Interviewer: The target is Tetratrico peptide repeat group 5 domain-containing protein, with this sequence: MEGLLKQAIQLREEGELLQSKEILVGLARFTKYPEVCYQCAWTHDAMGLEVEAAPYYERAIELGLEGESLRGAYIGLGSTYRVIGEYDKAIATLQAGLNRYPDDDVMKVFLAMAKYNINENEEAMKLLLELVVKIKGVEEFKKPILFYKDHLSEVFK

The starting minibinder is: HMTKEEQMEEKAQNFLQSFKELFGKLEQYLESGELTDETREEVLDEFQESLQKYNRQKEELKNQ

Here is the predicted structure of the unmutated complex.
Amino acid sequence: MEGLLKQAIQLREEGELLQSKEILVGLARFTKYPEVCYQCAWTHDAMGLEVEAAPYYERAIELGLEGESLRGAYIGLGSTYRVIGEYDKAIATLQAGLNRYPDDDVMKVFLAMAKYNINENEEAMKLLLELVVKIKGVEEFKKPILFYKDHLSEVFK
Amino acid sequence: HMTKEEQMEEKAQNFLQSFKELFGKLEQYLESGELTDETREEVLDEFQESLQKYNRQKEELKNQ
């Protein structure tokens, strides 16, 4: 089982995406090993098959995926849902990921984009402004930026 | 006589077909209730052998 999984990953890394997918789809039907489902989702994403990738990410998380792969699955599923227009699912997925990984900046970026897609523009801006104050050259203005983050629509006379 | 590129494509198609056949065997065991730890491992070994054969064929063609 692990030997076939490693070979399927190697085939993907070598650009043989169809062969990788066929092995992973077959393995996913006969195992409850969440990493197989995660790698299957990843190979579908690499092929641009986002609709097909989503249920494999969902299954991997449901089966108890852990660690870096779980972090990757939240990002991958959230991004996949957004690309296919399932914005509410994208937001829910990324928020669940952030509950588990509260310091993950990549999830915050995708969450901001999903909030933009549903016209929650103030919330999207708040997320992005919290991230950009970490950038060298911006950090020295952190205090006013974070103040205006919470006052975006206010006019000061 | 087939070109190197045509031989490589044929090997890829043969691998995909053999994997499809092995997967079908596994499905039959599952549906018939004959899928045990032993029969599952036997089919997985066949998958591994088919993949190793494909990898060897790729290396042989690259070395021609």

Designer: All structures and binding outcomes here are predictions from modelled interfaces, not measurements.

Interviewer: What happens with Phe47→Arg and Lys58→Tyr, in the binder's second helix?

Designer: The pair is predicted to impair binding. In the starting design, Phe47 rests against target Leu4, and Lys58 forms salt bridges with target Glu14 and Glu16. The mutant cannot be placed reliably. A charge beside leucine or the loss of those bridges could be responsible.

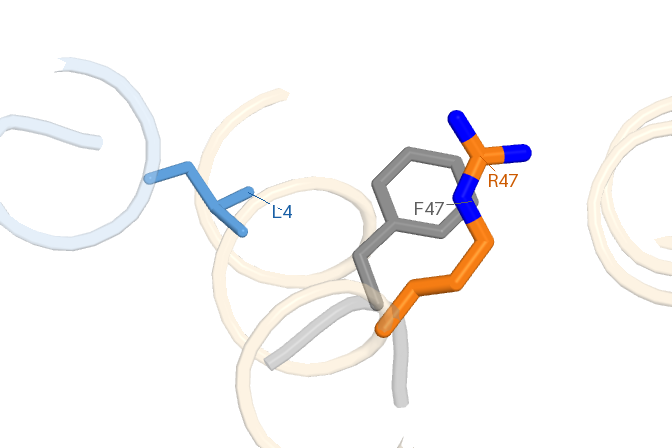
Phe47→Arg near target Leu4, overlaid on the earlier pose, with the old side chain gray, the new one orange and target residues blue. Only one of the repeated predictions is pictured each time, with dashes for its possible hydrogen bonds; a bond that most other predictions lack is treated as absent in the text.

Interviewer: And Phe19→Leu with Leu30→Phe, in the first helix?

Designer: Computed binding is about unchanged, so neither is kept. Phe19 lies against target Glu22 and Ile23, while the smaller leucine retains only Ile23. Leu30 grazes target Phe30, and its replacement finds no stable contact. Binder Phe23 also loses target Arg29.

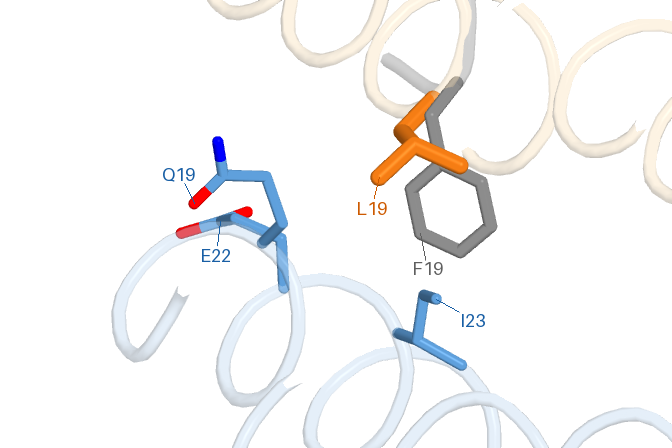
Phe19→Leu beside target Gln19, Glu22 and Ile23.

Interviewer: What does Lys58→Asn do alone?

Designer: It is expected to reduce affinity, and no dependable pose emerges. Asparagine is shorter and neutral, which suggests that lysine's reach and positive charge matter near target Glu14 and Glu16.

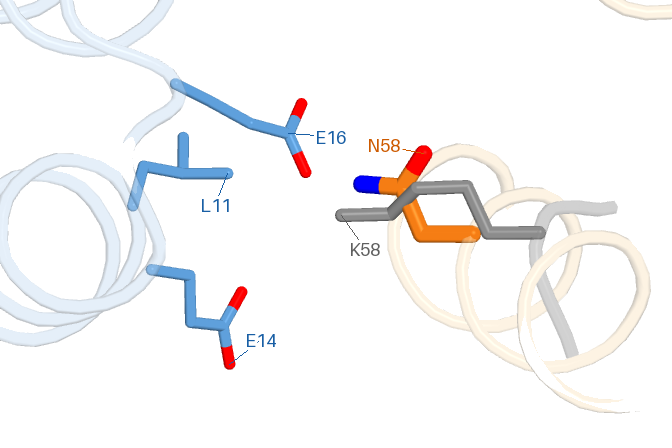
Lys58→Asn on the earlier pose, with target Leu11, Glu14 and Glu16.

Interviewer: How about Leu26→Ile with Phe47→Val?

Designer: This mutant comes out behind in the prediction. Leu26, in the first helix, originally meets target Phe30, and Phe47 meets target Leu4. Both replacements branch close to the backbone and may fit differently, but their contacts are uncertain and neither can be blamed alone.

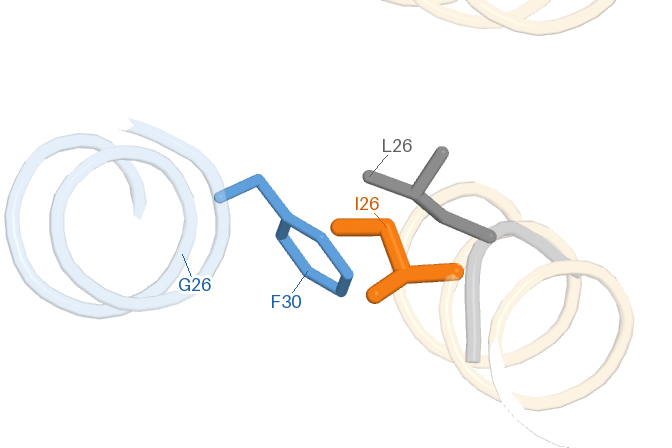
Leu26→Ile on the earlier pose, near target Gly26 and Phe30.

Interviewer: What about Phe15→Ile and Phe47→Trp?

Designer: Computed binding goes down, with no settled placement. Phe15, in the first helix, normally covers target Gln19 and Ile23. Isoleucine may cover them poorly, or tryptophan may be too bulky beside target Leu4.

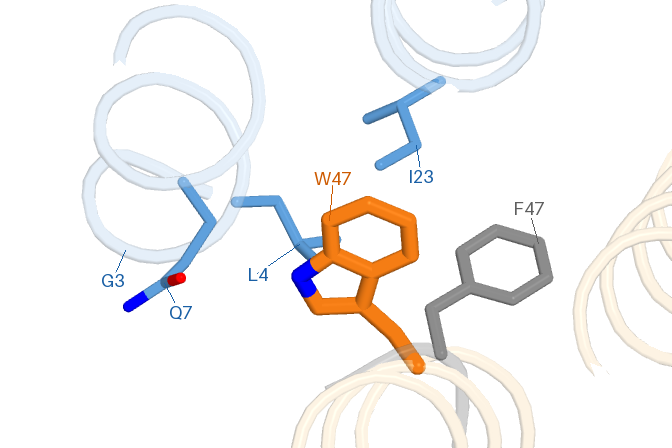
Phe47→Trp on the earlier pose, among target Gly3, Leu4, Gln7 and Ile23.

Interviewer: And Phe15→Tyr together with Gln48→Met?

Designer: The predicted effect is negative. Tyrosine adds a hydroxyl to the ring beside target Ile23, which could be costly to bury. Gln48, in the second helix, only skims target Gly3, Leu4 and Gln7. The new contacts are unresolved, and either substitution could be at fault.

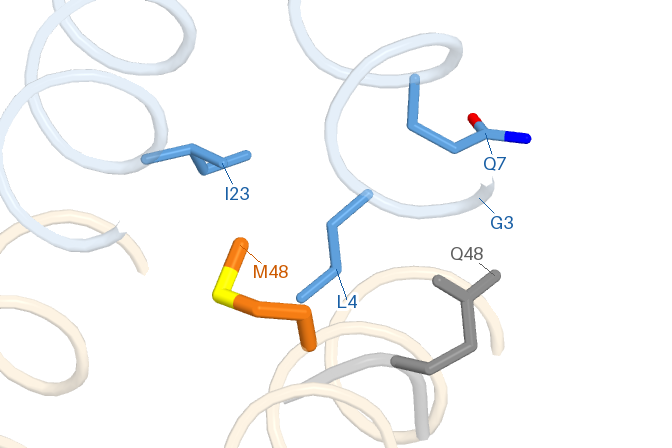
Gln48→Met on the earlier pose, with target Gly3, Leu4, Gln7 and Ile23.

Interviewer: How does Phe15→Arg fare by itself?

Designer: It is predicted to impair binding. A flexible, charged side chain replaces the ring against target Gln19 and Ile23, and the binder's position becomes uncertain. That patch seems to prefer a nonpolar partner.

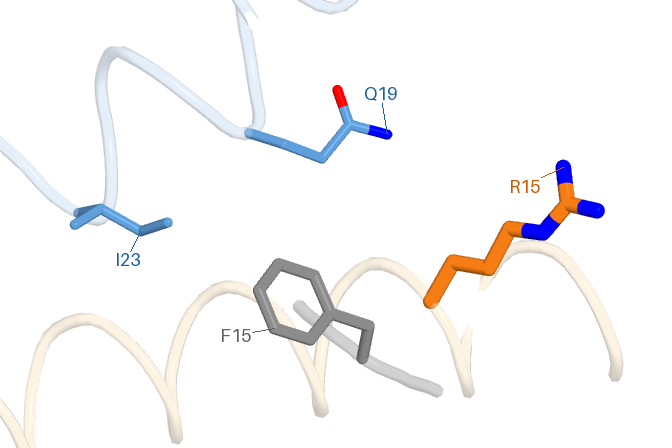
Phe15→Arg on the earlier pose, beside target Gln19 and Ile23.

Interviewer: Take Phe15→Val with Leu30→His.

Designer: That combination comes out behind in the prediction, without a trustworthy pose. Valine may be too short to span target Gln19 and Ile23, although histidine, replacing a leucine at the edge of target Phe30, could also contribute.

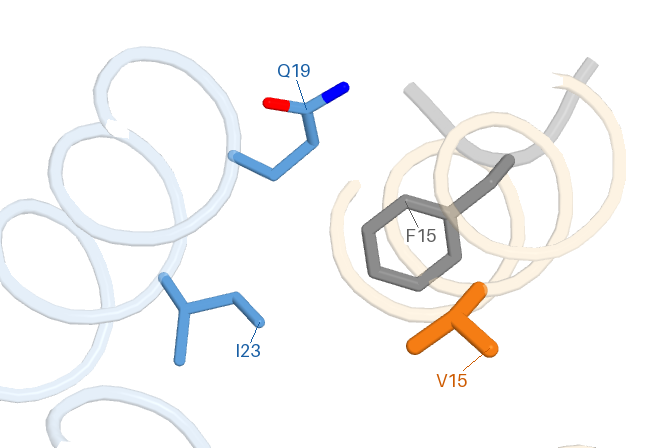
Phe15→Val with target Gln19 and Ile23.

Interviewer: And Phe15→Leu?

Designer: The predicted effect is roughly neutral, and the starting design stays. Leucine only brushes target Gln19 and gives up Ile23. Binder Phe23 and Lys58 also lose their packing against target Arg29 and Glu16, respectively. The contacts don't explain why this is tolerated.

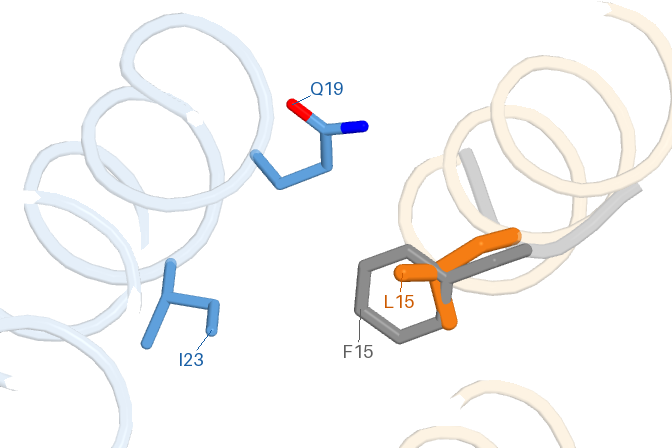
Phe15→Leu next to target Gln19 and Ile23.

Interviewer: What follows from Leu44→Arg?

Designer: Computed binding goes down. Leu44, in the second helix, sits against target Met1. The mutant has no reliable pose, but a charged group is plausibly a poor match for that greasy side chain.

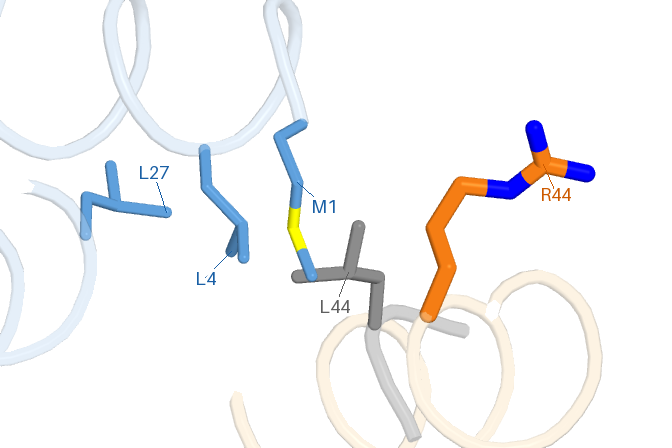
Leu44→Arg near target Met1, Leu4 and Leu27.

Interviewer: What about Phe19→Glu with Leu51→Pro?

Designer: They are expected to reduce affinity, and the bound arrangement is unclear. Glutamate brings negative charge where Phe19 meets target Glu22 and Ile23. Proline removes the leucine lying against target Gln7 and may kink the second helix. Either could suffice.

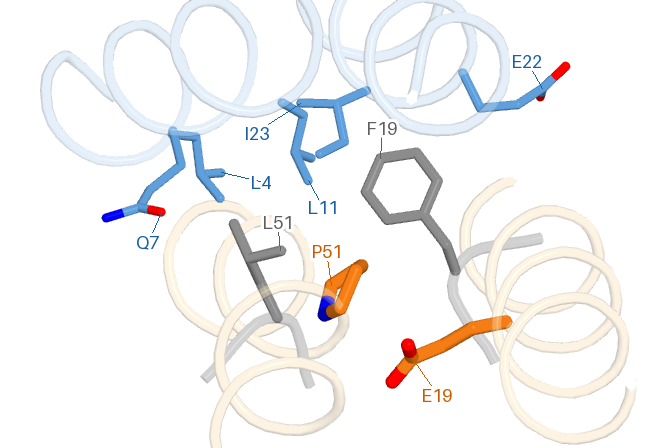
Phe19→Glu and Leu51→Pro on the earlier pose, with target Leu4, Gln7, Leu11, Glu22 and Ile23.

Interviewer: And Phe47→Glu with Lys58→Tyr?

Designer: The predicted effect is negative. No firm pose is available, but the old contacts suggest two costs: an acid beside hydrophobic target Leu4, and no positive charge facing target Glu14 and Glu16.

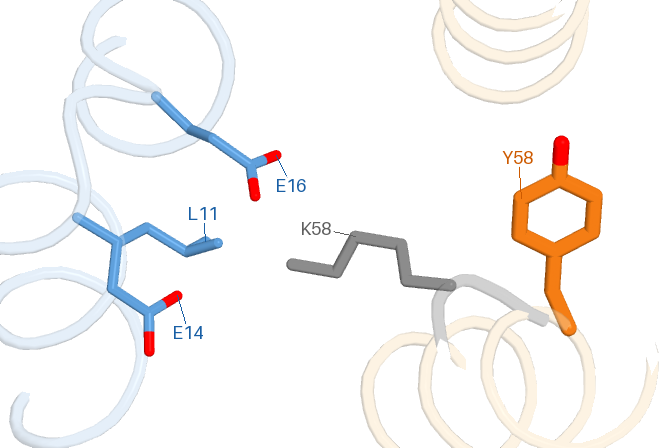
Lys58→Tyr on the earlier pose, near target Leu11, Glu14 and Glu16.

Interviewer: How does Leu16→Asp compare?

Designer: It comes out behind in the prediction. Leu16, in the first helix, nestles among target Leu18, Gln19 and Glu22. Aspartate's contacts are uncertain, but it offers less nonpolar surface and may repel Glu22.

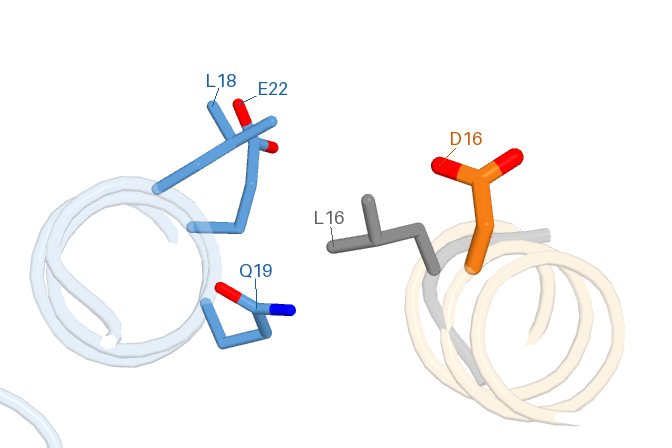
Leu16→Asp on the earlier pose, with target Leu18, Gln19 and Glu22.

Interviewer: What about Phe19→Leu with Leu30→Glu?

Designer: This pair is predicted to improve binding, making it the best design so far. Where Leu30 only grazes target Phe30, Glu30 forms a salt bridge with target Arg29. Leu19 touches target Glu22 and Ile23 more lightly than phenylalanine does. Since Phe19→Leu paired with Leu30→Phe makes little difference, the glutamate is the likelier source of the gain.

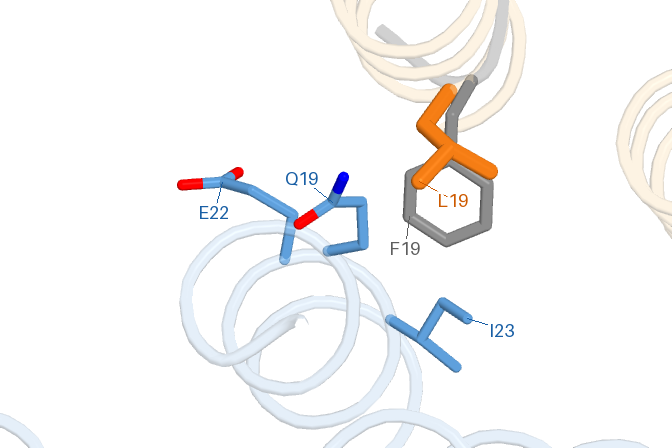
Phe19→Leu alongside target Gln19, Glu22 and Ile23.

Interviewer: On that background, what do Glu27→Gln and Leu51→Asn do?

Designer: Computed binding goes down. Position 27, in the first helix, only skirts target Arg29 and Phe30 either way. Asn51 keeps leucine's contact with target Gln7 and adds a hydrogen bond, while target Ile23 trades binder Phe15 for Leu19. The bond may not repay the loss of leucine's nonpolar surface and helix preference, though removing Glu27's charge could matter too.

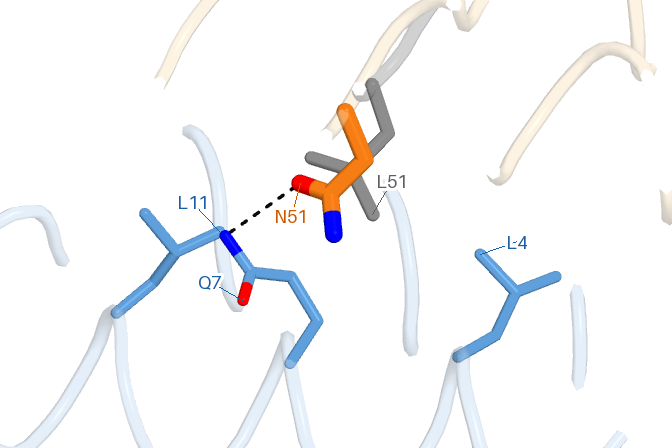
Leu51→Asn with target Leu4, Gln7 and Leu11.

Interviewer: And Arg40→Met with Gln48→Met?

Designer: They are expected to enhance affinity greatly, and both are carried forward. Arg40, in the second helix, has no lasting target contact, whereas Met40 settles against target Phe30. Gln48 meets target Leu4 in this background, and Met48 extends to Gly3 as well. Binder Leu19 also closes in on target Ile23. Broader hydrophobic coverage probably helps, but neither methionine's share is isolated.

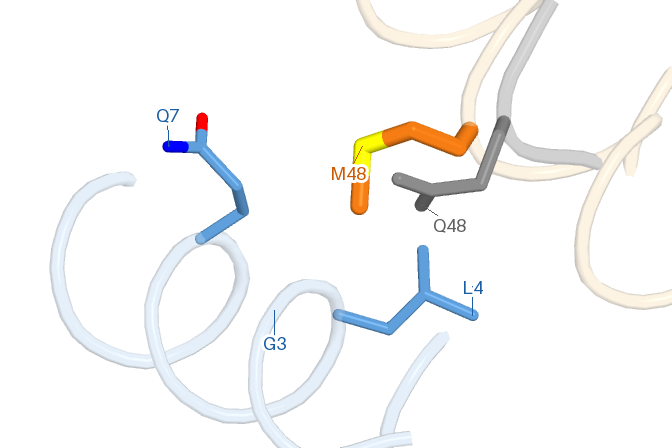
Gln48→Met beside target Gly3, Leu4 and Gln7.

Interviewer: How do Ala12→Leu and Glu27→Gly fare?

Designer: This mutant comes out far behind the best design so far in the prediction, and cannot be positioned with confidence. Ala12, in the first helix, just reaches target Gln19, so leucine may crowd that spot. Glu27 now leans on target Phe30, and glycine removes that side chain and may loosen the helix.

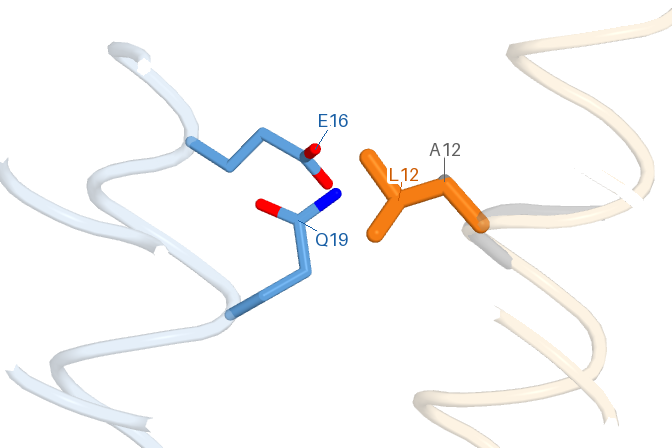
Ala12→Leu on the earlier pose, near target Glu16 and Gln19.

Interviewer: What does Phe47→Ile do?

Designer: Computed binding goes up, and the substitution is kept. Like phenylalanine, isoleucine rests against target Leu4. Binder Leu19 gains target Glu22 and binder Met48 gains target Gln7, although Lys58 loses its bridge to target Glu14. A smaller side chain may let the helices seat better. The earlier valine mutant also carries Leu26→Ile and has a different background, so it leaves the size limit open.

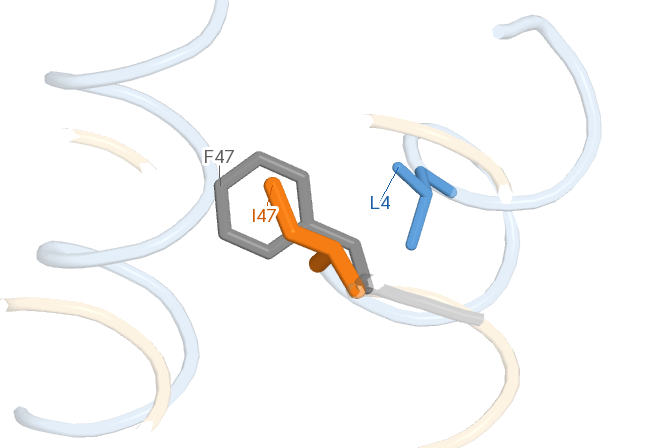
Phe47→Ile against target Leu4.

Interviewer: Which design ranks highest overall?

Designer: The one combining Phe19→Leu, Leu30→Glu, Arg40→Met, Phe47→Ile and Gln48→Met. It is predicted to bind far better than the start, with a confidently modelled interface. Its sequence is: HMTKEEQMEEKAQNFLQSLKELFGKLEQYEESGELTDETMEEVLDEIMESLQKYNRQKEELKNQ

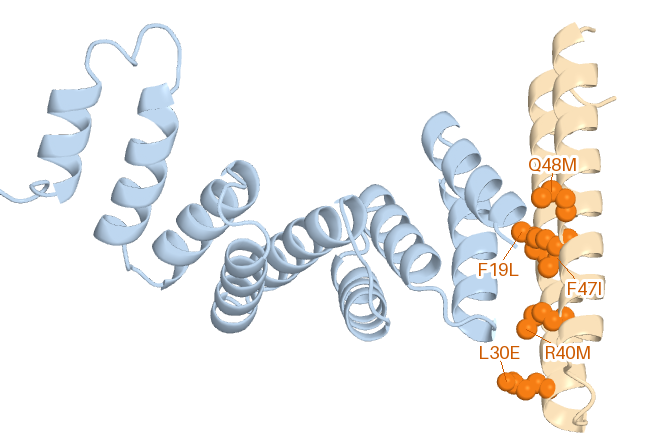
The final complex, with the target pale blue, the binder pale orange and side chains that differ from the start as orange spheres.

Interviewer: What does this target want from a binder?

Designer: The predictions favor a broad nonpolar face with complementary charges at its ends. Binder Phe15, Leu16, Leu19 and Phe23 cover the target helix around Gln19 and Ile23, with leucine tolerated at position 15. Binder Phe23, Leu26, Glu27, Leu35 and Met40 surround target Phe30. Aliphatic side chains at binder positions 44, 47, 48 and 51 suit the target's stretch from Met1 to Gln7.

For polar contacts, they favor an acid at binder position 30 facing target Arg29, and lysine at 58 facing target Glu16. Binder Tyr54 hydrogen-bonds to target Glu16 and Gln19, and binder Asn55 to target Gln7, though neither is varied.

They disfavor arginine at binder positions 15 or 44, aspartate at 16 and asparagine at 58. Less certainly, because the evidence comes from paired substitutions, they also argue against charge at 47, added bulk at 12, and proline or glycine within the helices.